# Designing a minibinder against a DUF7700 domain-containing protein

The target is a DUF7700 domain-containing protein from Actinomycetes.

Target sequence: MTHANAGASADTADVEFEIAYRFPAGVVTLVVIHREFTEASMLKYEGQPGVAEILDKIRNDGYYDRGVSVYVNETESGNDYLRFDCFEREPHYHYHHLHELKAAGVEITMDYQHIAGHADSVVMNGFWHQIPFDAAANGDIRDWVIDKLGTRICVMLREAGATTLADRVDQKKVGRALLELTPYLYAAPRQD

Starting binder: GLEEAKETVKRIVKATYKLILIPENLVGNLSEEKAEELRKRDEKIVDELKKLIDRMDAKNLRKFLVQFLKLAAKEYDSLEEDMQ

Modelled complex:
């Protein structure tokens, strides 16, 4: 009964082996987390859709990825509405609709077809609603994130269903927080 | 290594100059011609900073980054005050 099992996409976002760096920007807070996909990091989600496949790739094929996740959270609630996974191997991003759908009384299931999608979304294994990042078309995802959050964060929040939040965002405060986070965004994760 | 750190700092510098221009564009005070002029000026400055960065050792690179971000924040905050 993890009702919110907001979980289908949020569970991996909430698991941290690294320190989260928080950059308040008024009604939203930008959060930066350095992530690395290992067997240890994925075992906490064993049993959830898609995790077994990832664990198999790690164990059998030596799958490995790492990078920086950038979240846009509502400051008061801590709810995440956007996540940008600036990973080396498979960069991608998410619109996280669950909080707004729950607030509207929509019953949330694990069936992605009932969650408001984005036109360029890729249907995943039923666990994640993520959009692959086209680096050939757009360049480096980290540069893209700076540009998108610096100019279009309100548009993206509305696409995630967070229209009331988007109306309250102060774009200048977001730009100021982006200045503060750039060293954390561009720094490579440490290796052991 | 040092060369990776130089590349990281160059990217931070470039991103910072883009962020500084955003507040002026958002308030709509700039013509398209003026905005393009400022982008070209900033691109030239960024190119010159990249040359300086290439010649730095690790100590100077770290010192440069700290001071650059401090000055960029001051510049950004100054633009916000002018818009109030």
């Amino acid at each position: 009964m993890t009702h919110a099992n907001a979980g289908a996409s949020a569970d991996t976002a909430d698991v941290e082996f690294e320190i989260a760096y928080r950059f308040p920007a008024g009604v939203v807070t930008l959060v930066v987390i350095h992530r690395e996909f290992t067997e240890a990091s994925m075992l906490k989600y064993e049993g959830q859709p898609g995790v077994a496949e990832i664990l198999d790739k790690i164990r059998n094929d030596g799958y490995y990825d790492r990078g920086v996740s950038v979240y846009v959270n509502e400051t008061e609630s801590g709810n995440d509405y956007l996540r940008f996974d600036c990973f080396e191997r498979e960069p991608h991003y998410h619109y996280h609709h669950l909080h707004e759908l729950k607030a509207a009384g929509v019953e949330i299931t694990m069936d992605y077809q009932h969650i408001a999608g984005h036109a360029d979304s890729v249907v995943m294994n039923g666990f994640w609603h993520q959009i692959p990042f086209d680096a050939a078309a757009n360049g480096d995802i980290r540069d893209w994130v700076i540009d998108k959050l610096g100019t279009r964060i309100c548009v993206m929040l509305r696409e995630a269903g967070a229209t009331t939040l988007a109306d309250r965002v102060d774009q200048k405060k977001v730009g100021r927080a982006l200045l503060e986070l750039t060293p954390y965004l561009y720094a490579a994760p440490r290796q052991d | 290594g040092l060369e990776e750190a130089k590349e990281t700092v160059k990217r931070i510098v470039k991103a910072t100059y883009k962020l500084i221009l955003i507040p002026e564009n958002l308030v709509g005070n700039l013509s398209e011609e003026k905005a393009e002029e400022l982008r070209k000026r900033d691109e030239k400055i960024v190119d010159e900073l990249k040359k300086l960065i290439d010649r730095m050792d690790a100590k100077n690179l770290r010192k440069f980054l700290v001071q650059f971000l401090k000055l960029a924040a001051k510049e950004y905050d100054s633009l916000e005050e002018d818009m109030q």

All structures and binding effects described here were computed, not measured.

## Helix 3 and the early turns of helix 1

The first trial, Glu80Gln in the binder's helix 3, was predicted to bind just like the starting design. Both side chains lay against the target's Lys172, so the negative charge seemed dispensable. The start remained the running best.

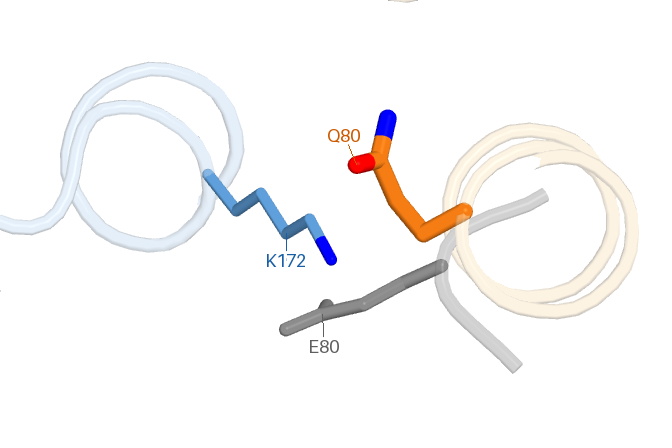
Glu80Gln beside the target's Lys172, with the old side chain in gray, the new one in orange and target residues in blue. Throughout, dashed lines are the polar contacts of just the one model drawn; some don't hold up in repeat predictions, and the text doesn't count them.

For Leu69Trp, also in helix 3, computed binding was far weaker than for the running best. Leucine had touched the target's Pro183, and tryptophan reached Ala10 and Glu180 as well. Extra contact brought no benefit, perhaps because the large ring fitted poorly here.

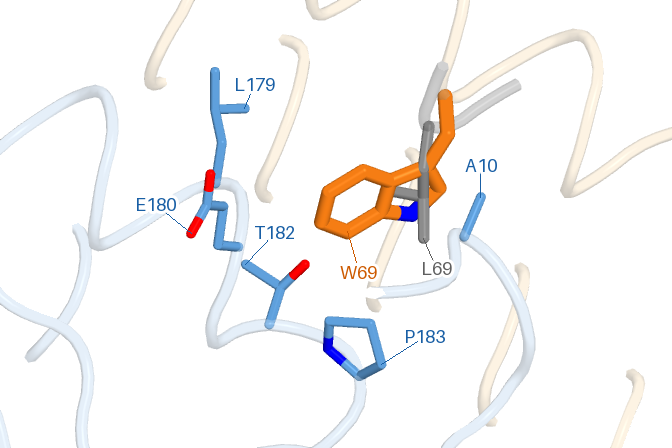
Leu69Trp with the target's Ala10, Leu179, Glu180, Thr182 and Pro183.

Once Ile12Thr was made in helix 1, the binder was expected to grip about as tightly as before. The smaller, polar threonine still met the target's Thr182 and Pro183 but lost Tyr186, whose backbone gained a hydrogen bond from the binder's Thr8. These changes may have offset each other, and isoleucine stayed.

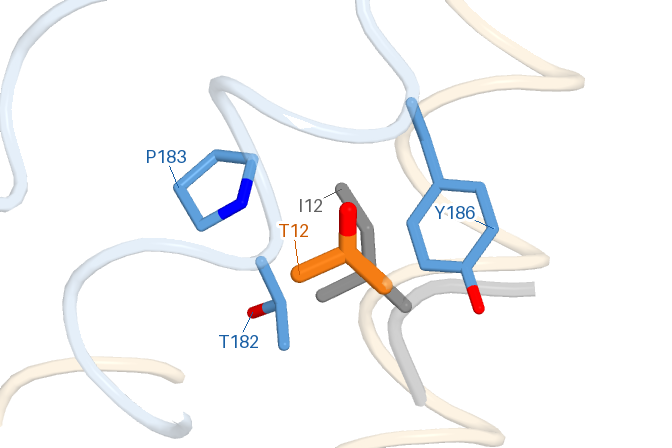
Ile12Thr with the target's Thr182, Pro183 and Tyr186.

The variant combining Arg11Lys and Ile12Thr probably bound as strongly as the running best, by prediction. Lysine stayed against the target's Tyr186 but lost arginine's salt bridges to Asp140 and Asp143. Threonine behaved as before, while the binder's Glu4 and Thr8 reached the target's Ala188 and Ala187, possibly compensating. Neither mutation was kept.

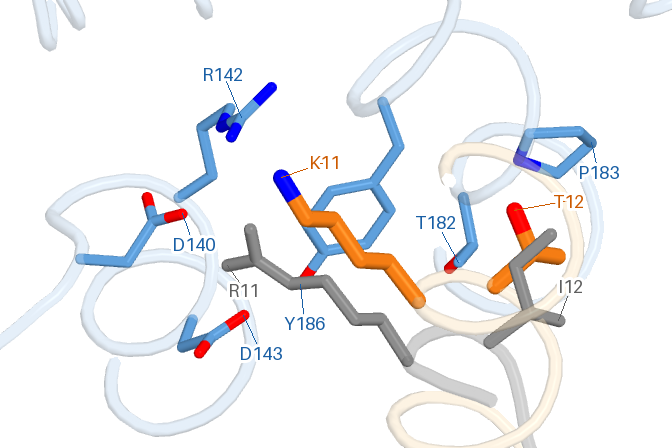
Arg11Lys and Ile12Thr with the target's Asp140, Arg142, Asp143, Thr182, Pro183 and Tyr186.

## Helix 3 opposite the target's Lys172 to Glu180

With Ala72Val and Glu80Gln, the binder was predicted to bind far more loosely. Alanine had only grazed the target's Leu179, whereas valine pressed against it; glutamine again met Lys172. Since Glu80Gln alone had been neutral, valine was the likely cause. Its branched side chain may have crowded the interface or suited the helix less well.

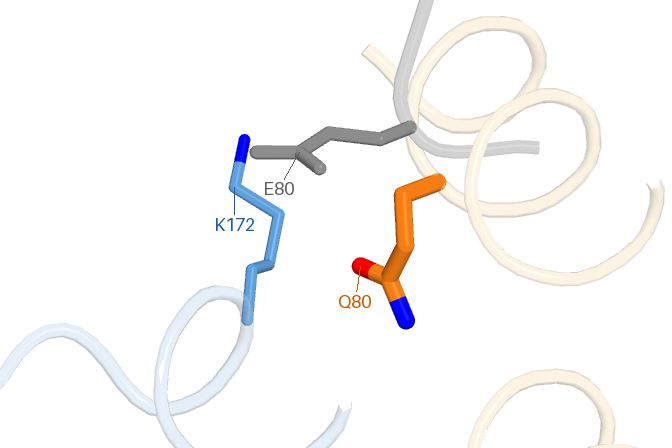
Glu80Gln beside the target's Lys172.

Modelled binding of the Glu80Leu variant was about as strong as that of the running best. Leucine rested against the target's Lys172 just as glutamate and glutamine had, suggesting that this contact did not depend on polarity. Glutamate stayed.

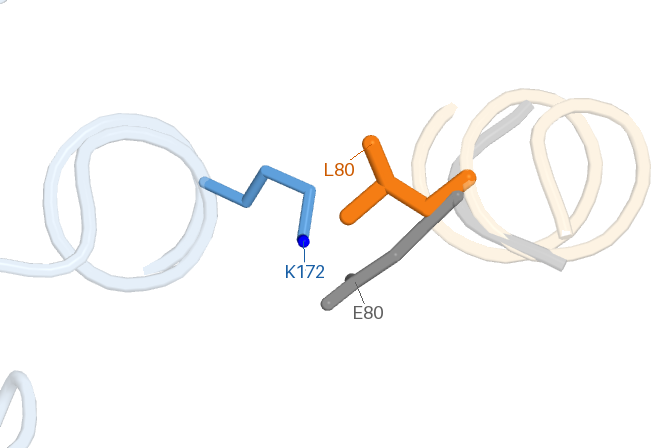
Glu80Leu beside the target's Lys172.

Once Ala73Arg was made, the expected grip was tighter. Alanine had scarcely reached the target's Arg176 and Leu179. Arginine lay along Arg176 and formed a salt bridge with Glu180, which plausibly outweighed both the neighboring positive charge and the loss of the binder's Arg11 bridge to the target's Asp143. This became the running best.

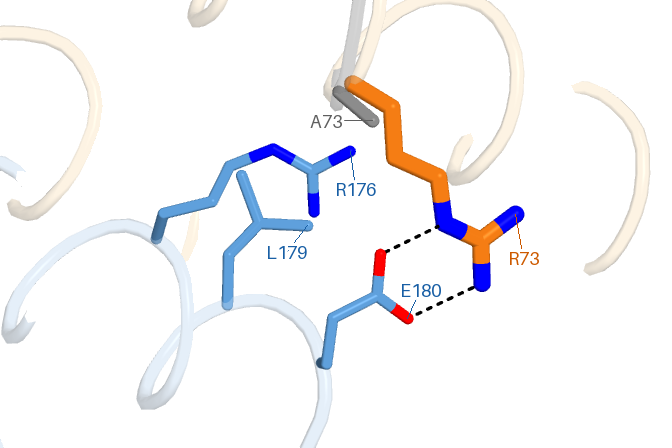
Ala73Arg with the target's Arg176, Leu179 and Glu180.

## Late helix 1 and its neighbors in helix 3

The variant with Leu19Tyr and Leu26Tyr, both in helix 1, was predicted to bind about as strongly as the running best. Leu19 had sat among the target's hydrophobic Ile146, Leu178 and Leu179, and Leu26 against Gln171 and Lys172. The binder adopted a different pose in which neither tyrosine made lasting contact, so the tie said little about whether tyrosine fitted the original site. Both leucines stayed.

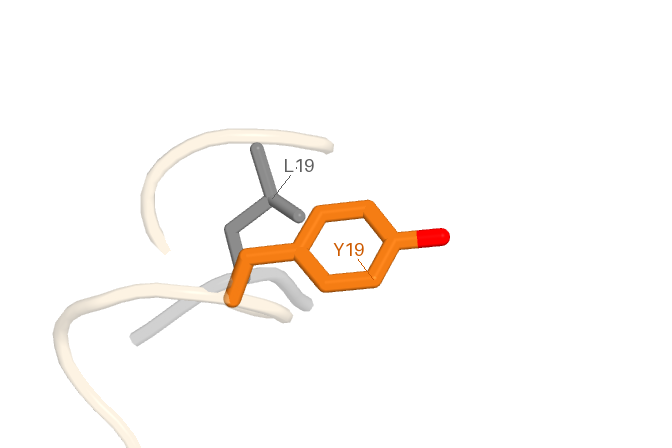
Leu19Tyr, with the old binder laid onto the new pose and no target residue close enough to draw.

Leu26Arg left predicted binding essentially unchanged and was not kept. Arginine gave up leucine's contacts with the target's Gln171 and Lys172, while the binder's Arg11 settled against the target's Asp140. Position 26 appeared to contribute little.

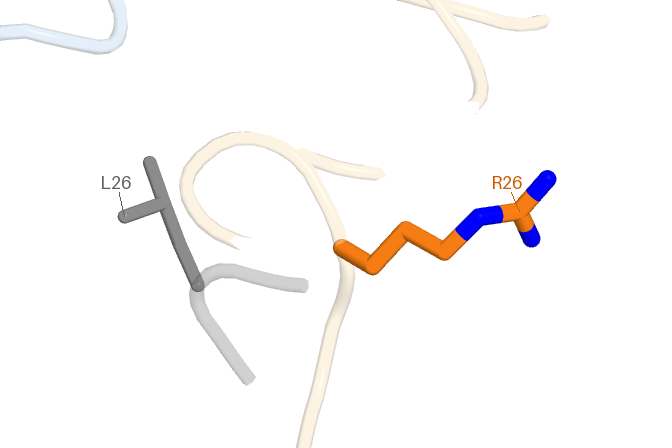
Leu26Arg, with the old binder laid onto the new pose and no target residue close enough to draw.

For Lys18Pro with Arg73Glu, computed binding also matched the running best. Lys18 had only brushed the target's Asp147, while Arg73 had bridged to Glu180. Neither replacement held a contact, and the pose was different. Proline tends to disrupt helices and glutamate reversed the charge, so the tie was not explained by these contacts. Both mutations were dropped.

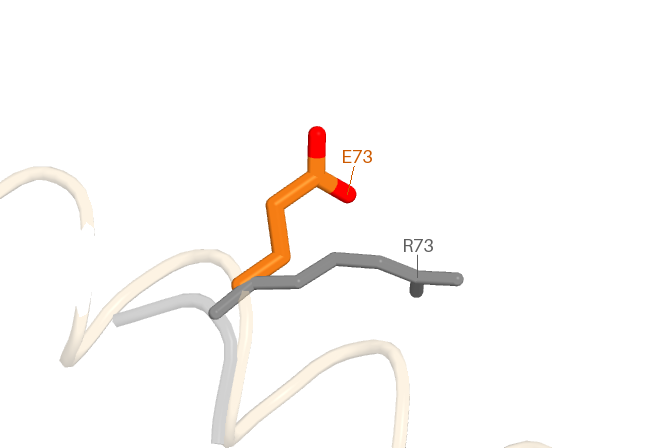
Arg73Glu, with the old binder laid onto the new pose and no target residue close enough to draw.

Once Pro23Leu and Tyr76Trp were made, the binder was expected to grip more tightly than the running best. Leucine reached the target's Lys172, where proline had made no stable contact, and may also have steadied helix 1. Tryptophan kept tyrosine's contacts with the target's Gly175 and Arg176, but lost Leu179 and the hydrogen bond to the Lys172 backbone. A broad ring can lie close over a glycine, though neither mutation was tested alone. The pair was carried forward in the new running best.

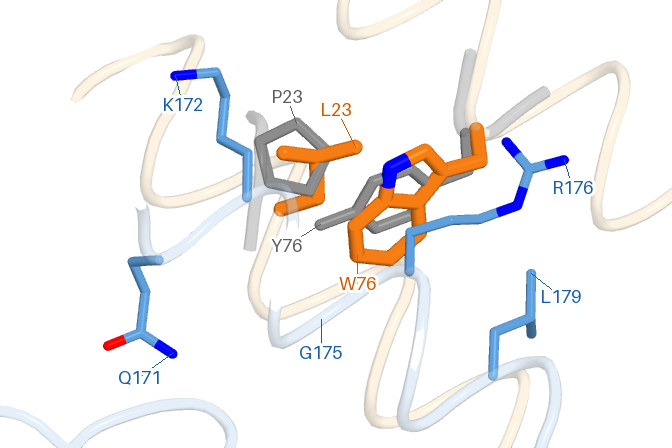
Pro23Leu and Tyr76Trp with the target's Gln171, Lys172, Gly175, Arg176 and Leu179.

The variant with Arg73Lys and Asp77Glu was predicted to bind less strongly and was set aside. Lysine lost the salt bridge to the target's Glu180 and the close fit along Arg176, yet remained near that positive charge. Glutamate preserved aspartate's bridge to Arg176. The binder's Glu4 and Thr8 also lost, respectively, a contact with the target's Ala188 and a hydrogen bond to Tyr186. Losing Arg73 may have mattered in this pose, but the two mutations were not separated.

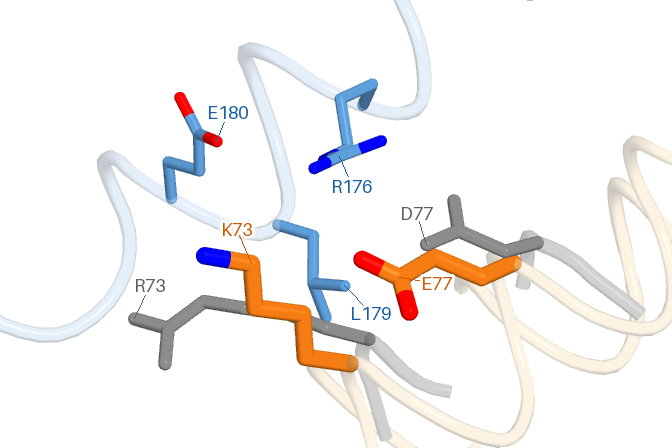
Arg73Lys and Asp77Glu with the target's Arg176, Leu179 and Glu180.

## Helix 1 opposite the target's Asp140 to Thr151

With Ala15Lys and Arg62Met, the binder was predicted to bind much like the running best. Ala15 had nestled against the target's Ile146 and Tyr186, and Arg62 in helix 3 had formed a salt bridge with the target's Asp11. The pose changed and neither replacement stayed in contact, so this did not show that lysine fitted the original site. Neither was kept.

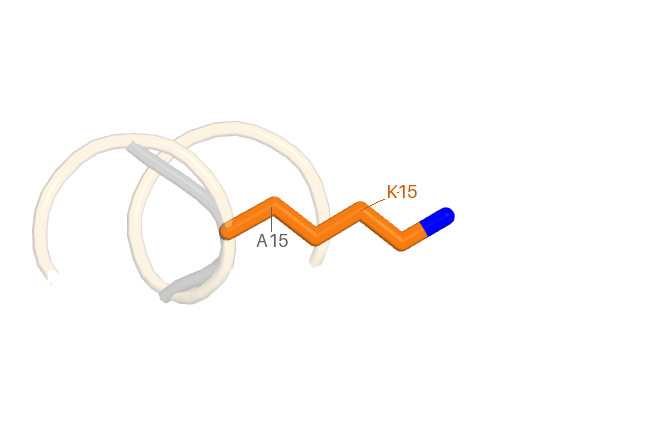
Ala15Lys, with the old binder laid onto the new pose and no target residue close enough to draw.

Modelled binding of Arg11Lys alone was as strong as that of the running best. Lysine lost the bridge to the target's Asp140, still touched Tyr186 and remained near the positive Arg142. As in the earlier pairing, the bridge seemed dispensable, but arginine stayed.

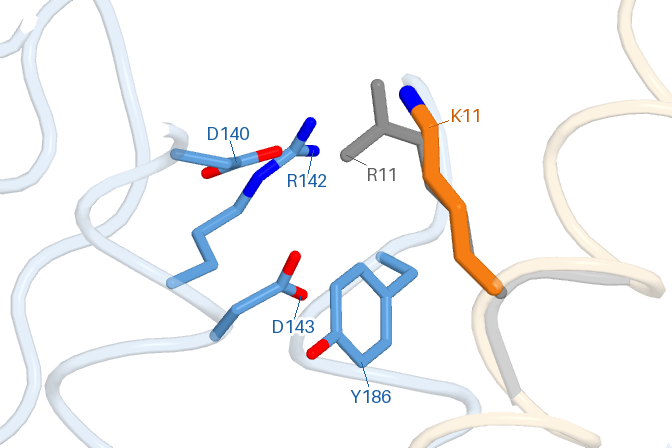
Arg11Lys with the target's Asp140, Arg142, Asp143 and Tyr186.

Once Ala15Leu was made, the expected grip was far looser. Leucine kept the target's Tyr186 but exchanged Ile146 for Asp143 and Thr182. The pose shifted, costing the binder's Glu4 its contact and Thr8 its backbone hydrogen bond. The original pose probably had room for only a small residue here, consistent with the rearrangement seen in the lysine variant.

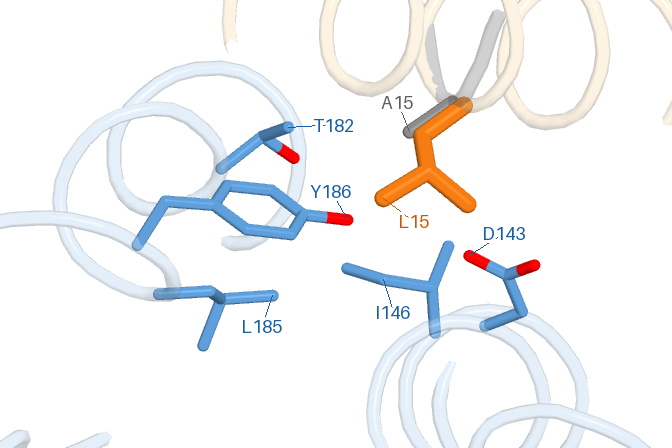
Ala15Leu with the target's Asp143, Ile146, Thr182, Leu185 and Tyr186.

The variant with Lys18Leu and Ile22Ala probably bound as strongly as the running best, by prediction, and was not adopted. Leucine lost the salt bridge that Lys18 had by then formed with the target's Asp147, and alanine only skimmed Gly150 and Thr151, which isoleucine had covered. The binder's Arg11 regained its bridge to the target's Asp143, perhaps compensating.

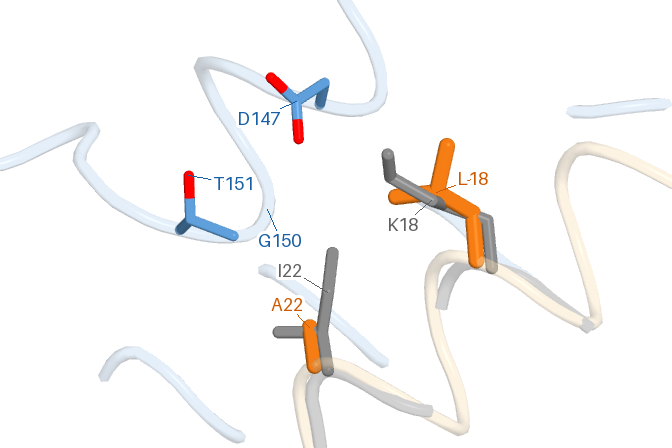
Lys18Leu and Ile22Ala with the target's Asp147, Gly150 and Thr151.

## The interface as a whole

The best design overall carried Pro23Leu, Ala73Arg and Tyr76Trp. It was predicted to bind far more strongly than the start, with a confidently modelled interface.

Final binder: GLEEAKETVKRIVKATYKLILILENLVGNLSEEKAEELRKRDEKIVDELKKLIDRMDAKNLRKFLVQFLKLARKEWDSLEEDMQ

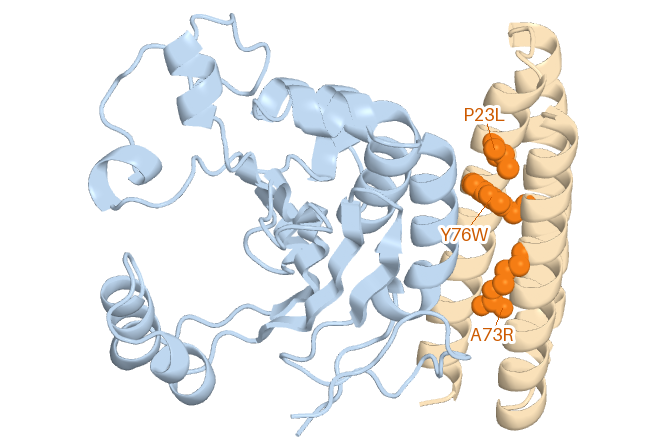
The final complex, with the target in pale blue, the binder in pale orange and side chains that differ from the start as orange spheres.

The predictions favored a binder that laid helix 1 along the target's hydrophobic surface: Ile12 against Pro183 and Tyr186, a small Ala15 against Ile146 and Tyr186, and Thr16 and Leu19 against Leu179. In helix 3, they favored arginine at 73, reaching the target's Glu180, beside an acidic residue at 77 paired with Arg176. Tryptophan at 76, over the target's Gly175, was favored together with leucine at 23, against Lys172.

Binder positions 11, 12, 26 and 80 tolerated the substitutions that kept the pose, as did 18 and 22 when changed together. The predictions argued against leucine at 15, tryptophan at 69, probably valine at 72, and the pairing of Lys73 with Glu77. They favored keeping close-fitting positions compact and adding length where a side chain could reach a new partner.